Engineer: The target is an archaeal Roadblock/LAMTOR2 domain-containing protein: MQPTPQGSVDQLVELLREMQANNAEITAGSIVSVQGLPIASQLPRTSNEGIVSAMAAALLSVSMRACEELQRGTMRRLIVEGDAGVFVCQYAGEHAILTILATAEAKMGMLHLDMAKACKNIEKILG

The starting design is a 64-residue minibinder: SDFFRLLLELADRFRVRIVGDDFELRIVAERDGYRFEFYDPDGNLLDVWRVRHEDVADFLRELQ

Co-folded model of the target and the binder:
Amino acid sequence: MQPTPQGSVDQLVELLREMQANNAEITAGSIVSVQGLPIASQLPRTSNEGIVSAMAAALLSVSMRACEELQRGTMRRLIVEGDAGVFVCQYAGEHAILTILATAEAKMGMLHLDMAKACKNIEKILG
Amino acid sequence: SDFFRLLLELADRFRVRIVGDDFELRIVAERDGYRFEFYDPDGNLLDVWRVRHEDVADFLRELQ
Repeated sequence: MQPTPQGSVDQLVELLREMQANNAEITAGSIVSVQGLPIASQLPRTSNEGIVSAMAAALLSVSMRACEELQRGTMRRLIVEGDAGVFVCQYAGEHAILTILATAEAKMGMLHLDMAKACKNIEKILG
Repeated sequence: SDFFRLLLELADRFRVRIVGDDFELRIVAERDGYRFEFYDPDGNLLDVWRVRHEDVADFLRELQ
């Protein structure tokens, strides 16, 4: 994947901001290359964007390998739910990953709809 | 494999779901091992496996 133009990065950051504005349970978001490099994020200032990006890519890659080893179909998303919140990462096309942190109160159906719409837009922006 | 071991470690502390086009896998930690639940897209349970803690290493080797 070629370097992401700054104009596209700005659009992706705005997309993440809009997701948070439209769903109060979303607390953070990041868009990451499948190689684990950050593209755009809305993370707390204490978060390390590079570490979050590498973690998201690694977990999704591990999950994909698990599905292949079990000979189950094509994987799309990983969901990790704890008492304090939920972490969801999902492929946005073949080159990018959308990662969302949300509160434990998040309605998963709504979150999935929000993420599906976002992933389509991410694909368009990244081309 | 080492990939599954990481997912099992996550399942010890969290509820882990892996979702694909035609399946959902849930990995559930139990006192004596792990339960793997497979669902179709409509939410029907298709299959359940159980692996005891002492059998995890053998299970991972057989997935190659």

How does it sit?

Analyst: Its first strand pairs with the target's edge strand from Arg76 to Glu81, while its first helix lies against the target helix spanning Leu59 to Leu70. Binder Phe23, Phe38 and Asp47 gather around target Arg72. All structures and outcomes here are computed predictions, with no binding measured.

Engineer: What does the binder mutant Phe3Pro with Glu62Lys do?

Analyst: It is predicted to be neutral, so the starting design remains the baseline. In the first helix, proline keeps contact with target Val62 but loses Arg65, while binder Leu10 reaches target Leu59. Neither residue at binder position 62 steadily touches the target.

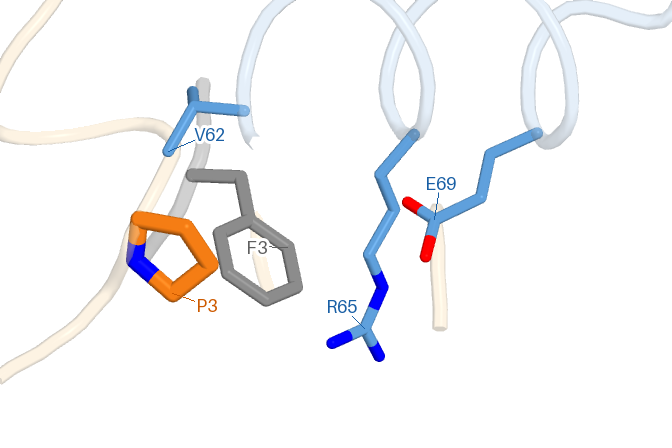
Phe3Pro near target Val62, Arg65 and Glu69, with the old side chain gray, the new one orange and target residues blue. In every panel, a dashed line is a polar contact in that particular model; some don't hold up in repeat predictions, and the text doesn't count them.

Engineer: And Asp47Glu with Leu63His?

Analyst: Predicted binding is stronger, and this becomes the baseline. Glu47, on the fourth strand, keeps the salt bridge to target Arg72. Near the binder's tail, leucine only grazed target Glu69, whereas histidine hydrogen-bonds to it, plausibly a better match for a carboxylate. Binder Phe3 and Leu6 also gain helix contacts, so the credit is uncertain.

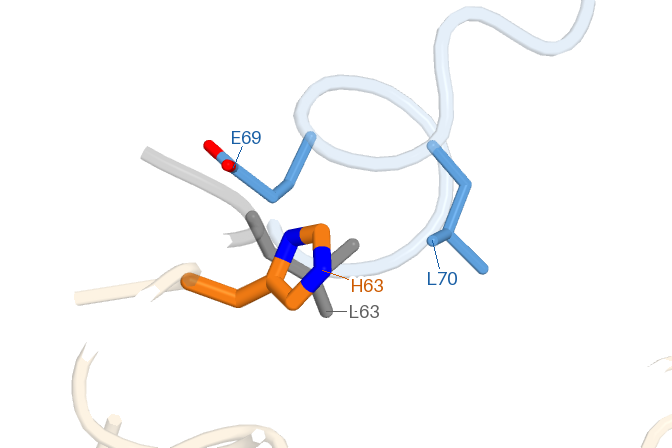
Leu63His beside target Glu69 and Leu70.

Engineer: What about Arg17Val and Phe23Leu?

Analyst: This mutant is predicted to bind far worse. Valine preserves strand pairing with target Ile79 but gives up the salt bridge to Glu81. On the second strand, Phe23 spanned target Cys67 and Arg72 through Met75; the smaller leucine reaches only Arg72. Binder His63 also loses target Glu69.

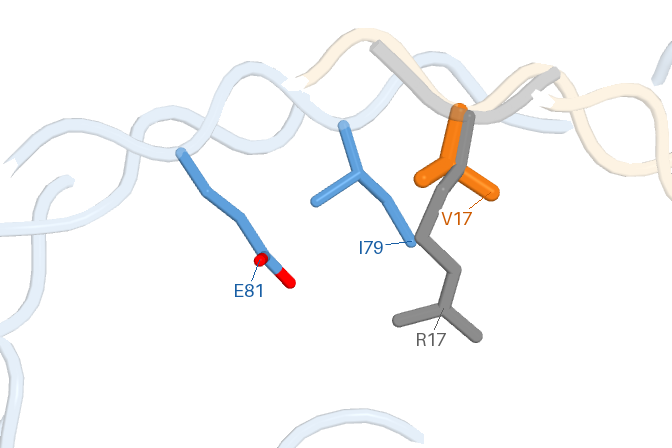
Arg17Val beside target Ile79 and Glu81.

Engineer: How does Val19Asp with Gly20Leu fare?

Analyst: It is expected to reduce affinity. Asp19 adds a salt bridge to target Arg77, and Leu20 contacts Cys67, Thr74 and Met75, which glycine scarcely approached. However, binder Phe23 loses target Cys67 and binder Phe3 loses part of its helix contact, so leucine may be crowding the interface.

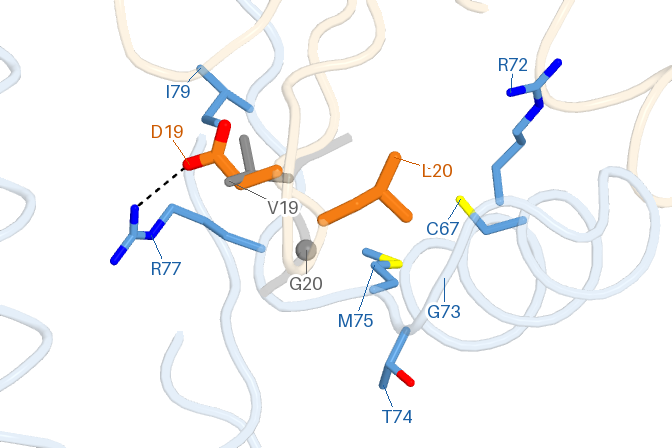
Val19Asp and Gly20Leu near target Cys67, Arg72 to Met75, Arg77 and Ile79.

Engineer: Phe3Tyr together with Asp21Thr?

Analyst: Predicted binding is much weaker. Tyrosine retains only target Arg65, losing Val62, Ala66 and Glu69. In the loop after the first strand, threonine keeps the backbone bond to target Thr74 but has no charge to pair with Arg76. The bond from binder His63 to target Glu69 goes too.

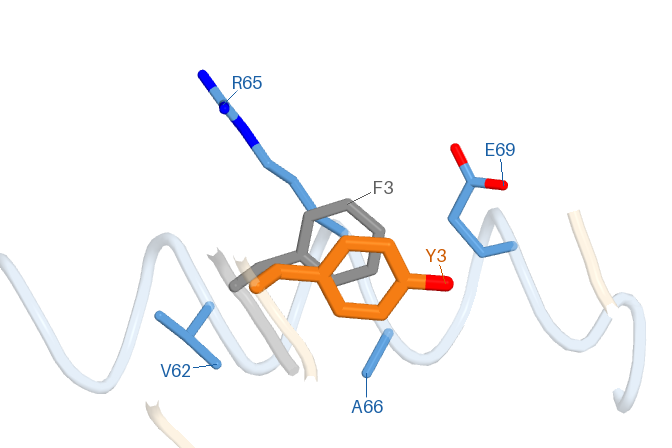
Phe3Tyr near target Val62, Arg65, Ala66 and Glu69.

Engineer: What happens with Asp2Asn and Leu6Val?

Analyst: The pair is expected to enhance affinity and is carried into the baseline. Position 2 has no steady target contact either way, and the shorter Val6 keeps target Val62 while releasing Leu59. The contacts don't explain the gain.

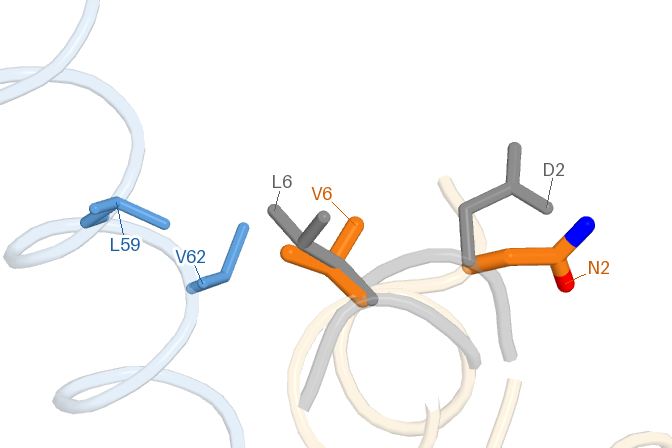
Leu6Val and Asp2Asn, with target Leu59 and Val62.

Engineer: Then Leu7Met with Gln64Phe?

Analyst: That is predicted to be strongly deleterious. Met7 touches target Val62 as leucine did. At the binder's end, phenylalanine reaches target Ala66, Glu69 and Leu70, where glutamine had no steady contact. It may compete with its neighbors, since binder Phe4 loses target Glu69 and His63 loses its hydrogen bond there.

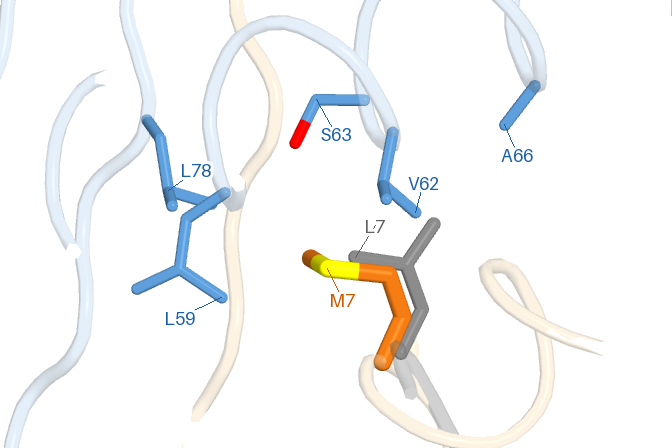
Leu7Met amid target Leu59, Val62, Ser63, Ala66 and Leu78.

Engineer: And Leu7Asn with Gly20Asn?

Analyst: Predicted binding is far weaker, and no reliable bound arrangement emerges. There are no new contacts to interpret, though a polar amide probably suits target Val62 poorly, and position 20 may lack room for a side chain.

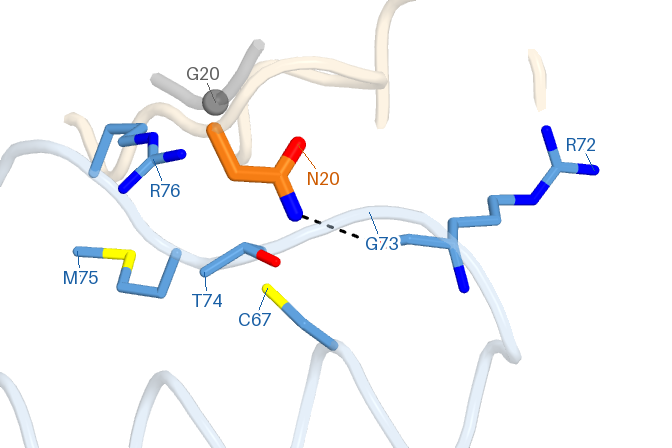
Gly20Asn near target Cys67 and Arg72 to Arg76.

Engineer: What of Gly20His and Phe23Tyr?

Analyst: The mutant is predicted to bind much worse. His20 contacts target Cys67 and hydrogen-bonds to the Arg72 backbone, while Tyr23 loses all the steady contacts phenylalanine made. Histidine may take the ring's place, or the added hydroxyl may not fit.

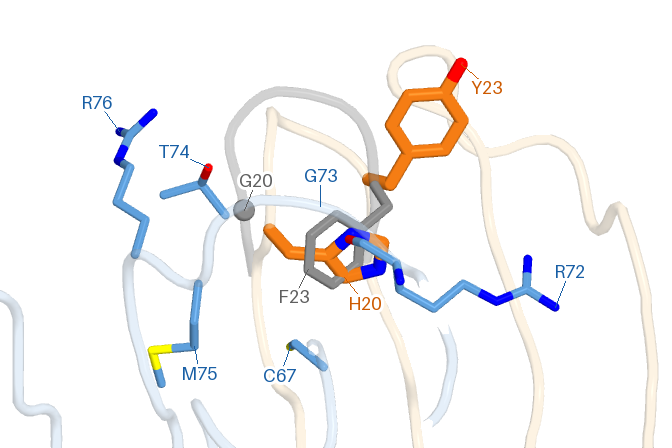
Gly20His and Phe23Tyr near target Cys67 and Arg72 to Arg76.

Engineer: How about Phe3Trp with Phe14Tyr?

Analyst: Predicted binding is weaker. Tyr14, just before the first strand, retains contact with target Val80 through Gly82. Tryptophan loses target Ala66 and Glu69, and binder Val6 leaves target Val62, suggesting that the larger ring sits awkwardly between the helices.

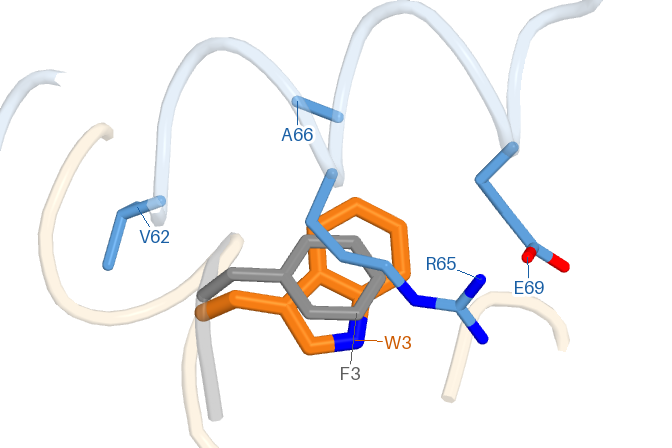
Phe3Trp near target Val62, Arg65, Ala66 and Glu69.

Engineer: Phe3Glu with Arg17Tyr?

Analyst: These are predicted to be deleterious together. Glu3 loses target Arg65 and Glu69, perhaps repelled by the latter, and binder His63 loses its hydrogen bond. Tyr17 hydrogen-bonds to target Glu81 but cannot supply arginine's complementary charge.

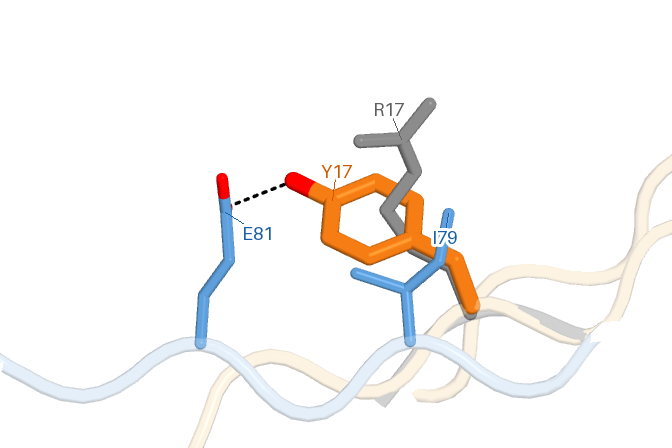
Arg17Tyr beside target Ile79 and Glu81.

Engineer: What do Arg17Ser and His63Leu do?

Analyst: They are expected to reduce affinity. Serine keeps the strand pairing without the salt bridge to target Glu81, and leucine cannot hydrogen-bond to target Glu69. Each acid loses a partner, and either loss could matter.

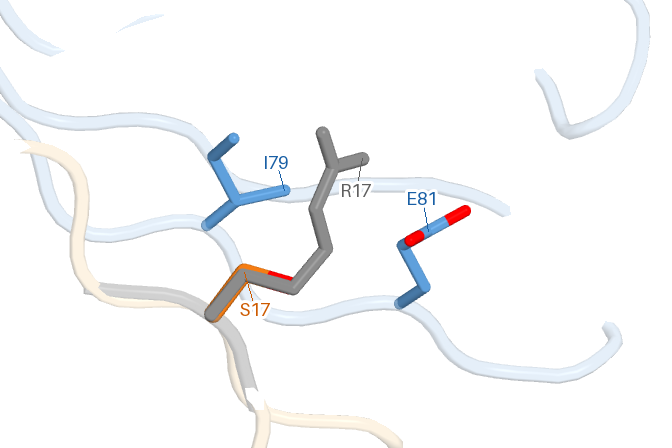
Arg17Ser beside target Ile79 and Glu81.

Engineer: And Phe3Tyr paired with Glu47Asn?

Analyst: This is predicted to bind worse. Tyrosine gains a hydrogen bond to target Arg65 but loses Ala66 and Glu69. The uncharged Asn47 gives up the salt bridge to target Arg72 and makes no steady contact instead.

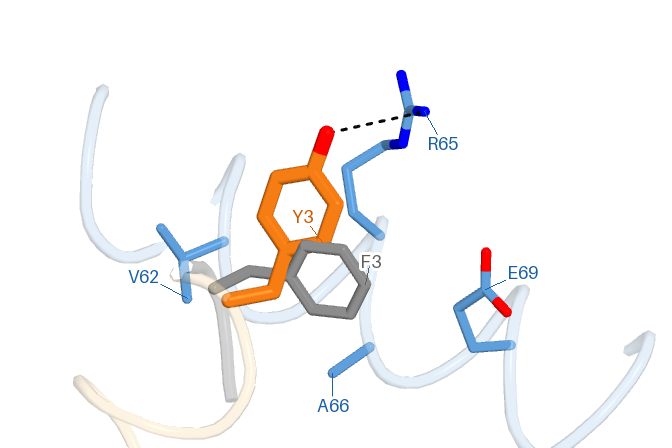
Phe3Tyr with target Val62, Arg65, Ala66 and Glu69.

Engineer: What about Leu7Ile and Val16Ile?

Analyst: Predicted binding is weaker, for no clear reason in the contacts. Ile7 still touches target Val62, and Ile16, on the first strand, now reaches target Val80. Isoleucine's branching near the backbone may suit the helix less well than leucine.

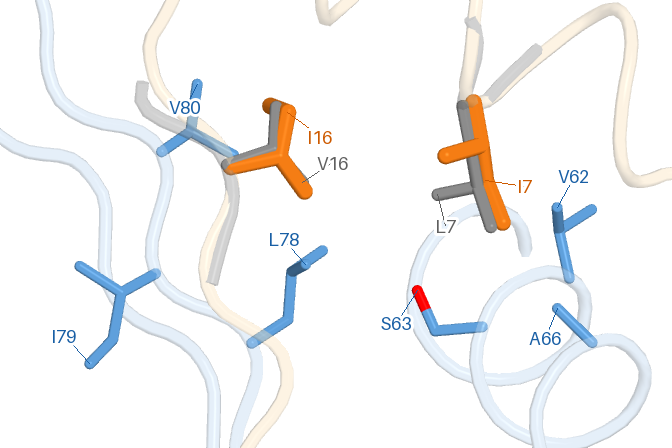
Leu7Ile and Val16Ile near target Val62, Ser63, Ala66 and Leu78 to Val80.

Engineer: Asp21Asn with Glu47Asp?

Analyst: Predicted binding is about the same, and the baseline stays. Asn21 trades the salt bridge to target Arg76 for a hydrogen bond and loses the backbone bond to Thr74. Asp47 still pairs with target Arg72, suggesting that charge matters more than length there.

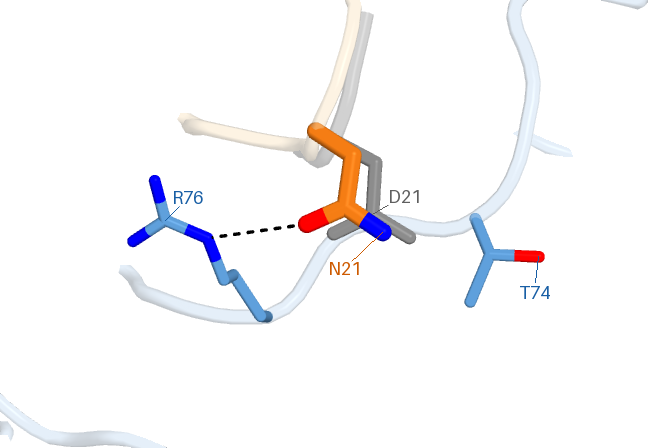
Asp21Asn beside target Thr74 and Arg76.

Engineer: How does Phe3Tyr fare with Leu7Met?

Analyst: The combination is predicted to be deleterious. Methionine adds contact with target Ser63, but tyrosine loses Val62 and Glu69. Its hydroxyl may keep the ring from settling as phenylalanine does.

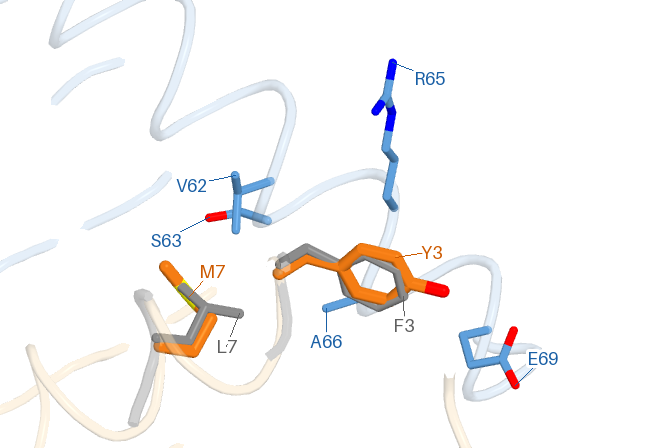
Phe3Tyr and Leu7Met near target Val62, Ser63, Arg65, Ala66 and Glu69.

Engineer: And Arg15Tyr with Val19Trp?

Analyst: This mutant is predicted to bind worse. Both first-strand residues keep their backbone bonds, and tryptophan reaches target Ile79 and His112. Tyr15 loses the salt bridge to target Glu81, which may outweigh the added surface.

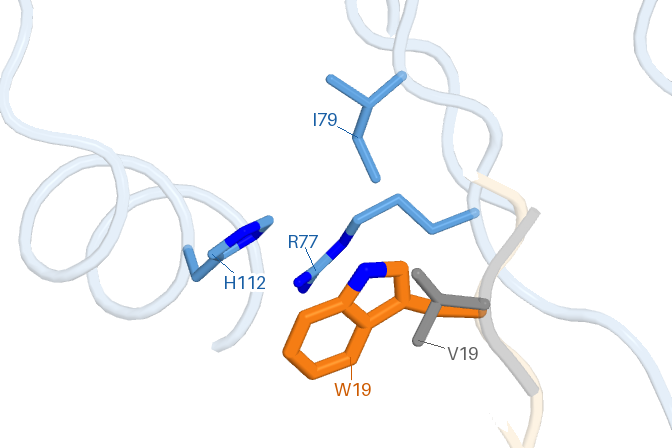
Val19Trp near target Arg77, Ile79 and His112.

Engineer: What happens with Phe4His and Phe38Pro?

Analyst: They are expected to reduce affinity sharply. Phe4 covered target Ala66, Glu69 and Leu70, but histidine hardly engages that helix. Pro38 loses target Leu70 and Arg72 and, lacking a backbone NH, may distort the third strand. Binder Glu47 also loses its salt bridge.

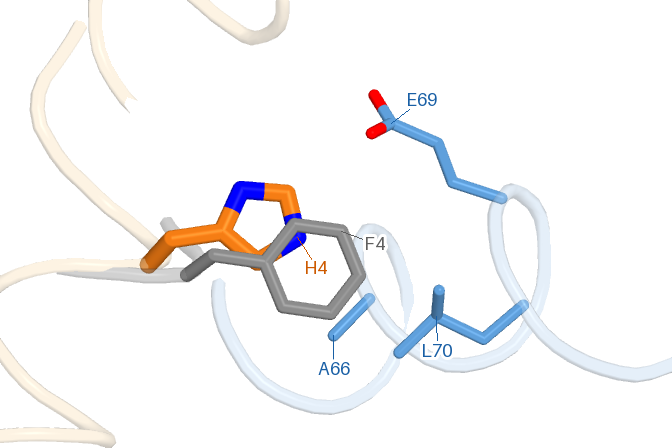
Phe4His beside target Ala66, Glu69 and Leu70.

Engineer: Phe3Asn with His63Tyr?

Analyst: The pair is predicted to be neutral and is not carried forward. Tyr63 rests against target Glu69 and Leu70 without histidine's hydrogen bond. Asn3 keeps the helix contacts, and both it and binder Ser1 hydrogen-bond to target Glu69, possibly compensating.

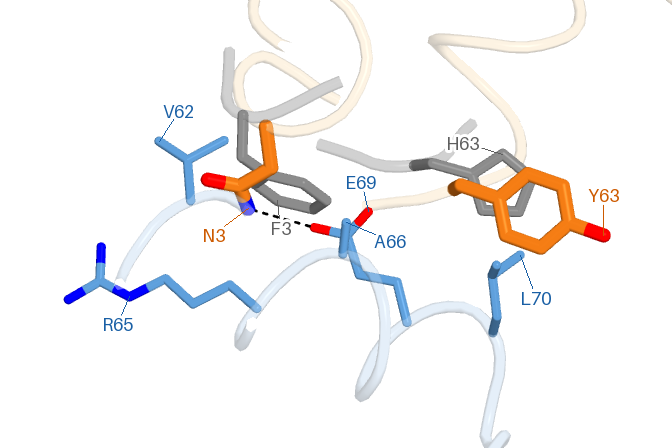
Phe3Asn and His63Tyr near target Val62, Arg65, Ala66, Glu69 and Leu70.

Engineer: Which design is best overall?

Analyst: The one carrying Asp2Asn, Leu6Val, Asp47Glu and Leu63His, which has a confidently modelled interface and is predicted to bind far better than the start: SNFFRVLLELADRFRVRIVGDDFELRIVAERDGYRFEFYDPDGNLLEVWRVRHEDVADFLREHQ

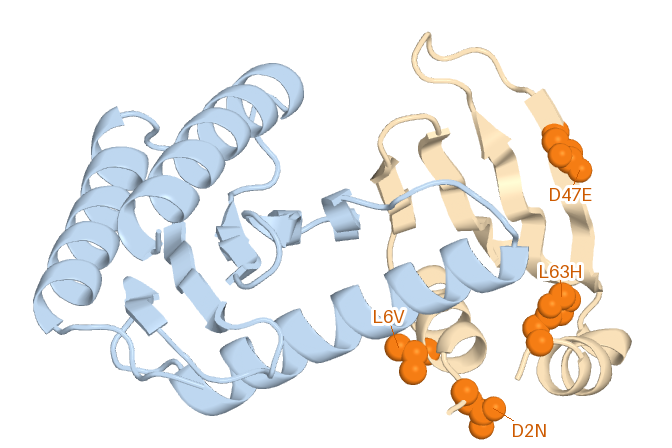
The final complex, with the target pale blue, the binder pale orange and side chains that differ from the start as orange spheres.

Engineer: So what does this target want from a binder?

Analyst: Substitutions came in pairs, so individual roles are inferred. The predictions favor a strand paired along target Arg76 to Glu81, with binder Arg15 and Arg17 facing Glu81. They favor hydrophobic binder residues Phe4, Val6 and Leu7 against the target helix, Phe38 and Trp49 over target Leu70, and Phe23 beside target Cys67, with Gly20 leaving it room.

Among polar contacts, they favor an acid at binder position 47 for target Arg72, aspartate or asparagine at 21 for target Arg76, and a hydrogen-bond donor such as His63 for target Glu69. Binder position 3 appears to tolerate phenylalanine, proline or asparagine, but mutants with tyrosine, tryptophan or glutamate there are predicted to bind worse. The predictions also argue against removing either strand arginine, putting proline at 38, or adding bulk at 20 or 64, where new contacts seem to displace existing ones.